# Designing a nanobody against a TonB-like protein

The target was a TonB-like protein from Dinghuibacter.

Target sequence: MRRLLTLLILGCALHTYAQKADTLLISPHTQDRTQILRKVDTLPVYPGGAQAWVRDLKSAVKRNSASIDDDGIASMGECELEFVVWYDGTAGNVRALTMGNSRLAEVAADFINHTKGWIPAKQHGIVVNTYLKVKVKYP

Starting nanobody, numbered sequentially along the chain: QVQLQESGGGLVQPGGSLRLSCAASGSIAGIARRGWYRQAPGKQREPVAISRSEDKLHYAEPVKGRFTISRDNAQNKVYLQMNSLKPEDTAVYYCWLFDEDTDEESWGQGTQVTVSS

Structure prediction before any mutation:
Amino acid sequence: MRRLLTLLILGCALHTYAQKADTLLISPHTQDRTQILRKVDTLPVYPGGAQAWVRDLKSAVKRNSASIDDDGIASMGECELEFVVWYDGTAGNVRALTMGNSRLAEVAADFINHTKGWIPAKQHGIVVNTYLKVKVKYP
Amino acid sequence: QVQLQESGGGLVQPGGSLRLSCAASGSIAGIARRGWYRQAPGKQREPVAISRSEDKLHYAEPVKGRFTISRDNAQNKVYLQMNSLKPEDTAVYYCWLFDEDTDEESWGQGTQVTVSS
Repeated sequence: MRRLLTLLILGCALHTYAQKADTLLISPHTQDRTQILRKVDTLPVYPGGAQAWVRDLKSAVKRNSASIDDDGIASMGECELEFVVWYDGTAGNVRALTMGNSRLAEVAADFINHTKGWIPAKQHGIVVNTYLKVKVKYP
Repeated sequence: QVQLQESGGGLVQPGGSLRLSCAASGSIAGIARRGWYRQAPGKQREPVAISRSEDKLHYAEPVKGRFTISRDNAQNKVYLQMNSLKPEDTAVYYCWLFDEDTDEESWGQGTQVTVSS
């Protein structure tokens, strides 16, 4: 179908001519890049590993302790957040599952939103987007 | 870790008052964050009154105006004055300290407060 091919070529033109042969089976879709998985073969890894993850998150909370303290009891406890680690190694789509209107949740979400350099998740050897959860206790 | 022991709990009628006391095993003068938590049957432990310093006090909404946290560094004690008690205040009350230098919490064993006719 020539019109469909034209649209595909237009899409490919945004990313280069890279897909012509067999055409490479420019089956562009070995994976849906918008899909976000909850279960994966290999979980994402924060740069520096689990120790760095805990250290950096705690440091972000500590740097903001004055404003978290001013929020009072609303920010005291265990905040659980869910977020996405994208196939490009960035994080986003942060959602507080508990303490959602607290300054603690806001600080944690801002930190997570600015993380980068993650080794992304893999499913069947292919890099994918996945959900992660984290719990942050304050104080 | 400082050891904490609560006292002053008991049975009281609605509208009554109780004063909880928390005795620490050592000096708490250097521990700025102190508080009281409570746990009612079938519920999670929740903060009730938190002191970050003598002047920076925070209270849970249900107890504002009725409860007062205070401290006595010379005696190594933390207090909770509870006035106008309601049946909803029935819980085990726990003393809590948080050492910002070591990131360590200390908890008491708890004292039962029962508000009932």

Nothing was measured at the bench: all structures and effects on binding were a model's predictions.

1. The first candidate combined p.Arg52His and p.Asp103Tyr, and ranked far worse than the starting design. The binder's Arg52, in CDR2, had formed salt bridges with target Asp69 and Asp70, while its Asp103, in CDR3, had paired with target Lys58. The model could not place the variant reliably. Losing charge pairs at two sites was a plausible cause, though their effects could not be separated.

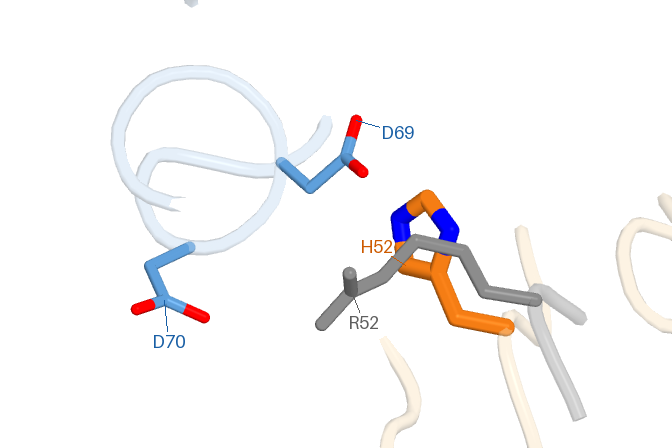
The p.Arg52His site beside target Asp69 and Asp70, with the old side chain gray, the new one orange and target residues blue. These views use one predicted model apiece and draw its polar contacts as dashes; the text goes by what most predictions agree on, which may be fewer bonds.

2. With p.Tyr59Met and p.Phe98Trp, predicted affinity was much lower than at the start. The binder's Tyr59, in CDR2, had only grazed target Ile73, whereas Phe98 in CDR3 had rested against target Pro139. A bulkier tryptophan may have fitted poorly there, but no dependable complex emerged to show it.

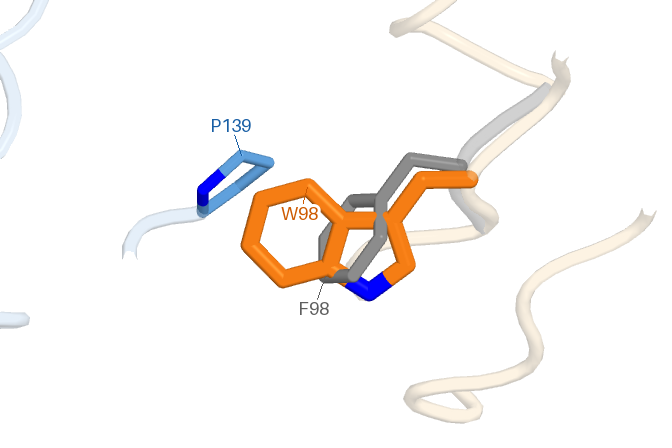
The p.Phe98Trp mutation near target Pro139, overlaid on the earlier design's pose.

3. Pairing p.Arg52Lys with p.Asp103Asn made the nanobody far less likely to bind than the original, by the model. Lysine kept a positive charge for target Asp69 and Asp70, but neutral asparagine could not replace the salt bridge to target Lys58. Modest as both changes looked, they left the binding position uncertain.

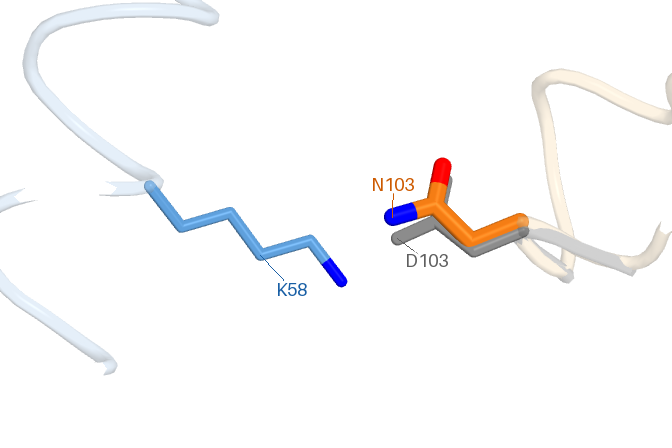
The p.Asp103Asn mutation near target Lys58, superimposed on the earlier design's pose.

4. Next came p.Arg33Gly and p.Tyr59Asp, which ranked far below the start. Glycine removed the CDR1 side chain that had formed a salt bridge with target Asp69, and the new aspartate added negative charge to a loop facing an acidic patch. Either could have explained why no convincing complex formed.

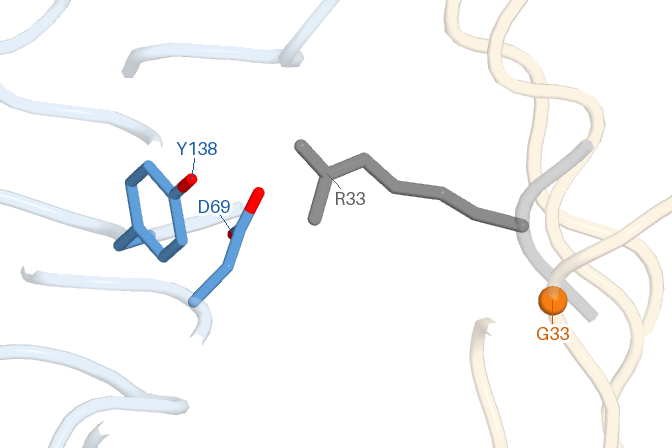
The p.Arg33Gly site with target Asp69 and Tyr138.

5. The candidate carrying p.Arg52Thr and p.Phe98Tyr ranked worse than the start. The binder's Thr52 still lay against target Asp69, but both of arginine's salt bridges were gone, and binder Lys56 now paired with target Asp70. Tyrosine preserved the ring contact with target Pro139. These contacts did not reveal which mutation caused the decline.

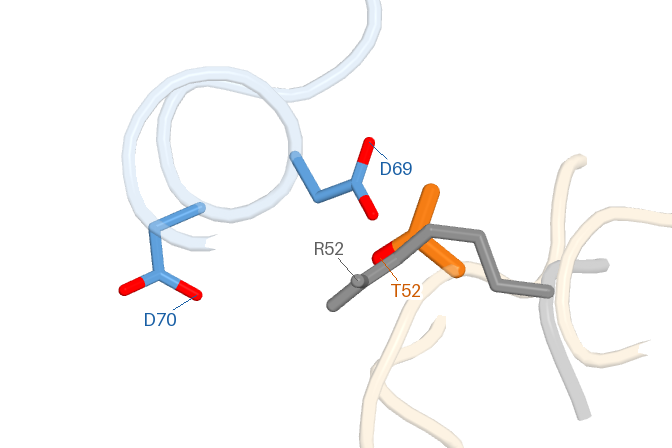
The p.Arg52Thr site with target Asp69 and Asp70.

6. Two CDR2 mutations, p.Ile50Val and p.Arg52Asn, gave higher predicted affinity than the start, and this candidate became the current lead. The smaller valine kept its hydrophobic contact with target Met76 but lost target Ile73, and asparagine only brushed target Asp69. Meanwhile, binder Lys56 paired with target Asp70, and binder Arg33 settled against target Pro139. Arginine's salt bridges at position 52 were therefore dispensable in this setting, perhaps because other basic residues already served the acidic patch.

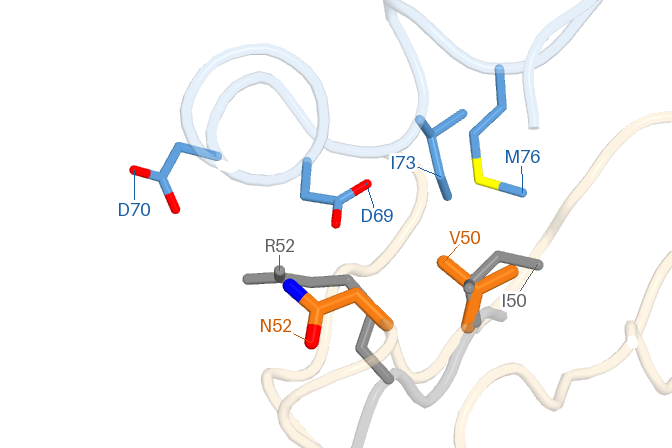
The p.Ile50Val and p.Arg52Asn sites with target Asp69, Asp70, Ile73 and Met76.

7. Adding p.Ser53Tyr and p.Trp96Met to the current lead made it rank far worse. The binder's Ser53 had no lasting contact, but Trp96 in CDR3 had covered target Met76 and Pro139. Flexible methionine may have been a poor substitute for that broad ring, although without a reliable structure the added tyrosine also remained suspect.

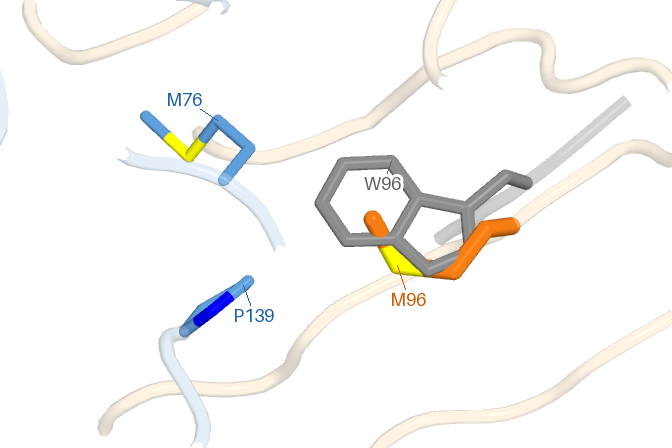
The p.Trp96Met site with target Met76 and Pro139.

8. After p.Asn52Val and p.Phe98Tyr, predicted affinity was essentially unchanged, so the current lead stayed. Valine sat more fully against target Asp69, tyrosine kept the contact with target Pro139, and binder Val50 and His58 both reached target Ile73. The extra packing brought no clear benefit.

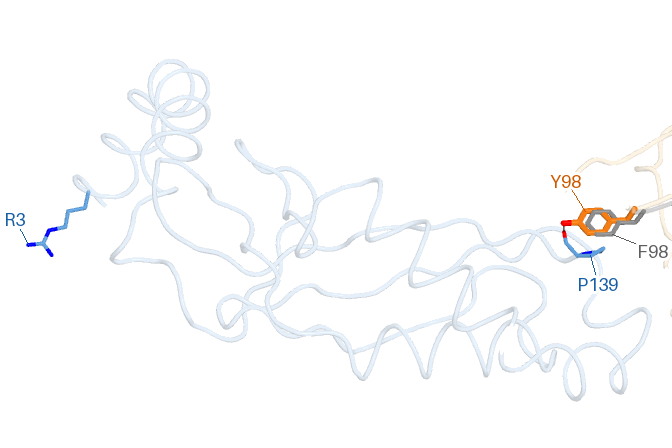
The p.Phe98Tyr site with target Arg3 and Pro139.

9. The combination of p.Val50Ile and p.Asp103Glu ranked worse than the current lead. Isoleucine regained target Ile73 alongside Met76, and the longer glutamate formed salt bridges with target Lys62 as well as Lys58. Both looked like gains, so the contacts did not explain the result.

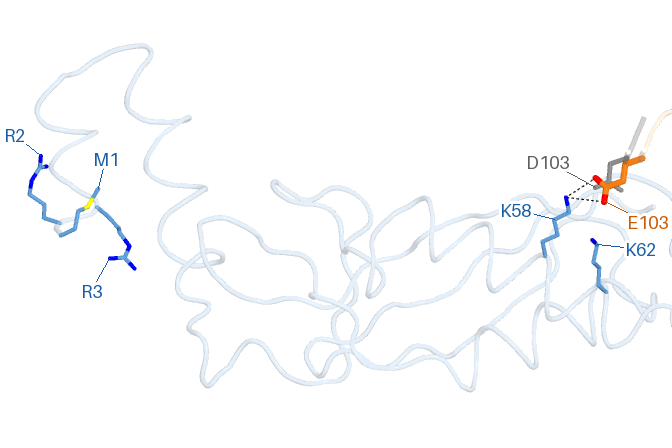
The p.Asp103Glu site with target residues including Lys58 and Lys62.

10. By the model, p.Arg33Asp with p.Thr102Ser was much less likely to bind than the current lead. The binder's Arg33 had paired with target Asp69, hydrogen-bonded to target Tyr138 and leaned on target Pro139, while Thr102 in CDR3 had no consistent partner. No trustworthy arrangement was found, plausibly because the charge reversal set one acid against another.

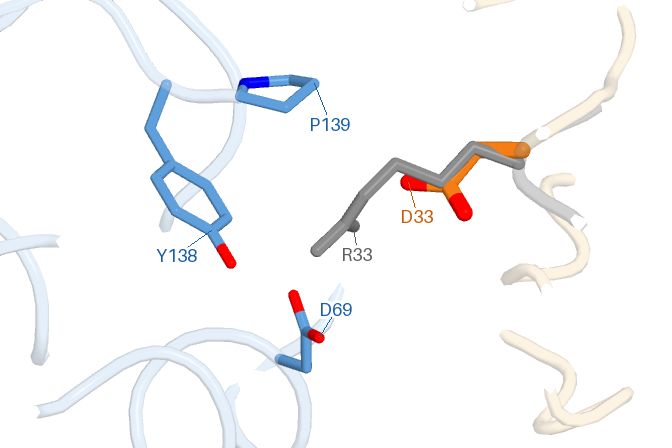
The p.Arg33Asp mutation near target Asp69, Tyr138 and Pro139, overlaid on the earlier design's pose.

11. Introducing p.His58Thr and p.Asp103Arg sent predicted affinity far below that of the current lead. His58 in CDR2 had hydrogen-bonded to the backbone of target Asp69 and touched target Asp70 and Gly72. Threonine may have been too short for that bond, and arginine would be expected to repel target Lys58. The modelled complex was too uncertain to confirm either idea.

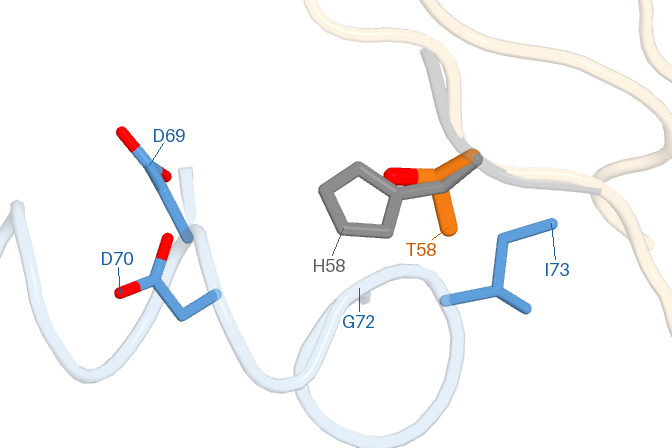
The p.His58Thr mutation near target Asp69, Asp70, Gly72 and Ile73, superimposed on the earlier design's pose.

12. A candidate with p.Ala29Ser and p.His58Asn ranked better and replaced the current lead. The binder's Asn58 kept the hydrogen bond to the target's Asp69 backbone and the contact with its Gly72. The nanobody shifted, with its Asn52 now hydrogen-bonding to target Asp69 and its Lys56 lying against target Asp70. Ser29 in CDR1, like the alanine before it, had no stable contact, which suggested but did not prove that position 58 mattered more.

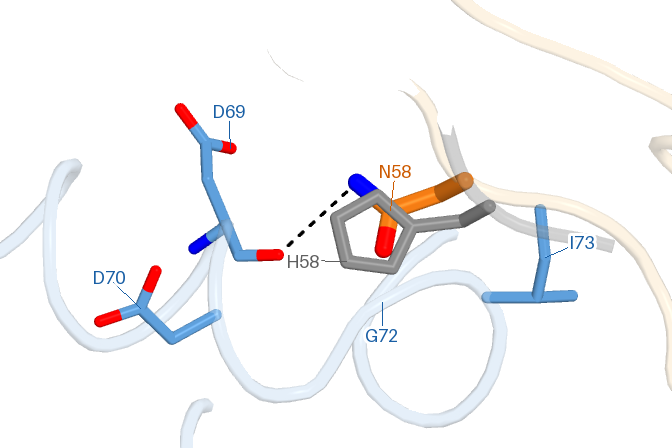
The p.His58Asn site with target Asp69, Asp70, Gly72 and Ile73.

13. Together, p.Tyr59His and p.Asp103Leu ranked far worse than the current lead. The binder's Tyr59 had only skimmed target Ile73, but its Asp103 by now bridged target Lys58 and Lys62. Leucine offered those lysines no countercharge, a possible reason why the model found no clear way to seat the variant.

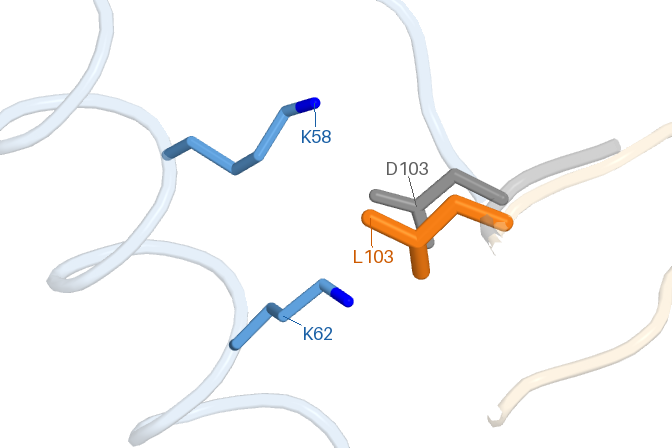
The p.Asp103Leu mutation near target Lys58 and Lys62, overlaid on the earlier design's pose.

14. In CDR3, p.Trp96Tyr and p.Glu105Asn left predicted affinity much lower than the current lead's. The first shrank the ring that had covered target Met76 and Pro139, and the second removed the charge that had paired with target Lys137. Either loss could have contributed, and the complex was poorly defined.

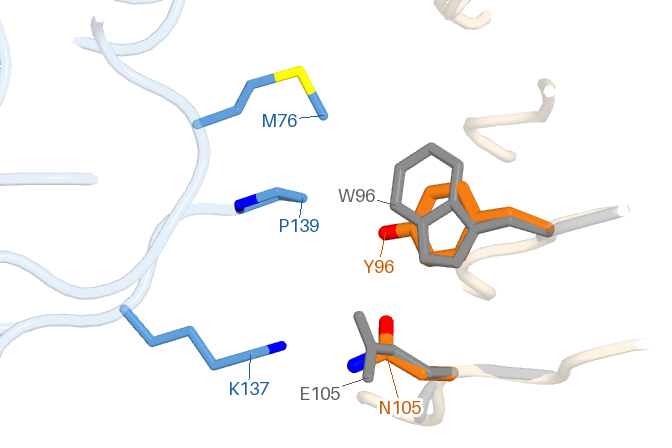
The p.Trp96Tyr and p.Glu105Asn mutations near target Met76, Lys137 and Pro139, superimposed on the earlier design's pose.

15. With p.Asn52Val and p.Glu100Asp, the model judged binding more likely than for the current lead, and both mutations were kept. Valine gave up the hydrogen bond to target Asp69 but stayed against that residue. In CDR3, Glu100 had scarcely met target Lys62, whereas Asp100 hydrogen-bonded to it through the binder's backbone. Valine had also appeared in candidate 8 without a net gain, so the accompanying mutation or the altered background probably mattered.

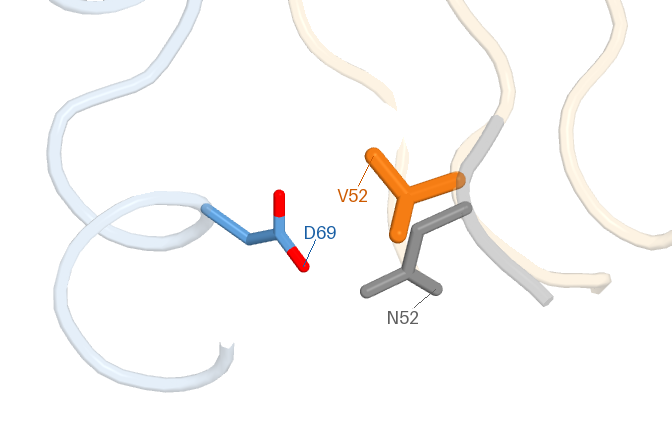
The p.Asn52Val site with target Asp69.

16. The pair p.Tyr59Leu and p.Asp103Phe ranked worse than the current lead. Leucine, like tyrosine, made only glancing contact with target Ile73. Phenylalanine exchanged salt bridges to target Lys58 and Lys62 for a faint touch on Lys62, making lost charge pairing the likelier explanation.

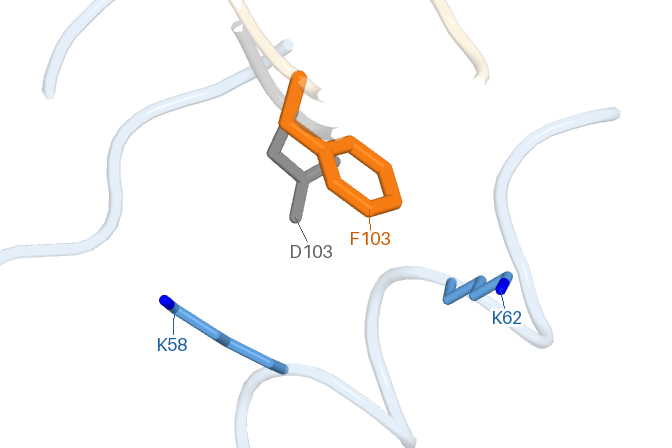
The p.Asp103Phe site with target Lys58 and Lys62.

The best design overall was candidate 15, which carried p.Ala29Ser, p.Ile50Val, p.Arg52Val, p.His58Asn and p.Glu100Asp relative to the start. It ranked far better than the starting nanobody, and its interface was predicted with confidence.

Final sequence: QVQLQESGGGLVQPGGSLRLSCAASGSISGIARRGWYRQAPGKQREPVAVSVSEDKLNYAEPVKGRFTISRDNAQNKVYLQMNSLKPEDTAVYYCWLFDDDTDEESWGQGTQVTVSS

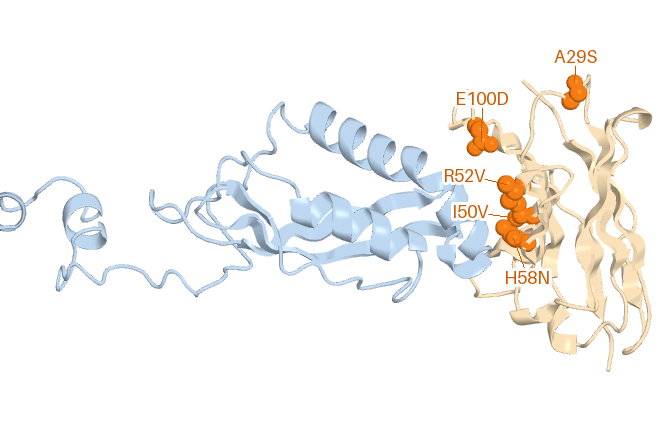
The whole final complex, with the target pale blue, the binder pale orange and side chains that differ from the start shown as orange spheres.

The predictions favored a binder that matched the target's charges around a hydrophobic patch. The binder's basic Arg33 and Lys56 met target Asp69 and Asp70, its acidic Asp103 met target Lys58 and Lys62, and its Glu105 met target Lys137. Small nonpolar binder residues (Pro47, Val50 and Ala60) covered the patch formed by target Ile73 and Met76, while the binder's aromatic Trp96 and Phe98 lay against target Pro139. The preferred binder also had a compact residue at 52, an asparagine at 58 bonding to the target's backbone, and an aspartate at 100.

The predictions disfavored every candidate that replaced binder Arg33, Trp96, Asp103 or Glu105, even when Asp103 became glutamate. Changes to binder Tyr59 also fared poorly, but always alongside a mutation at a firmer contact. Because all mutations came in pairs, these assignments remained inferences. On that evidence, the model favored keeping those charges and the tryptophan intact while tuning binder positions 50, 52, 58 and 100.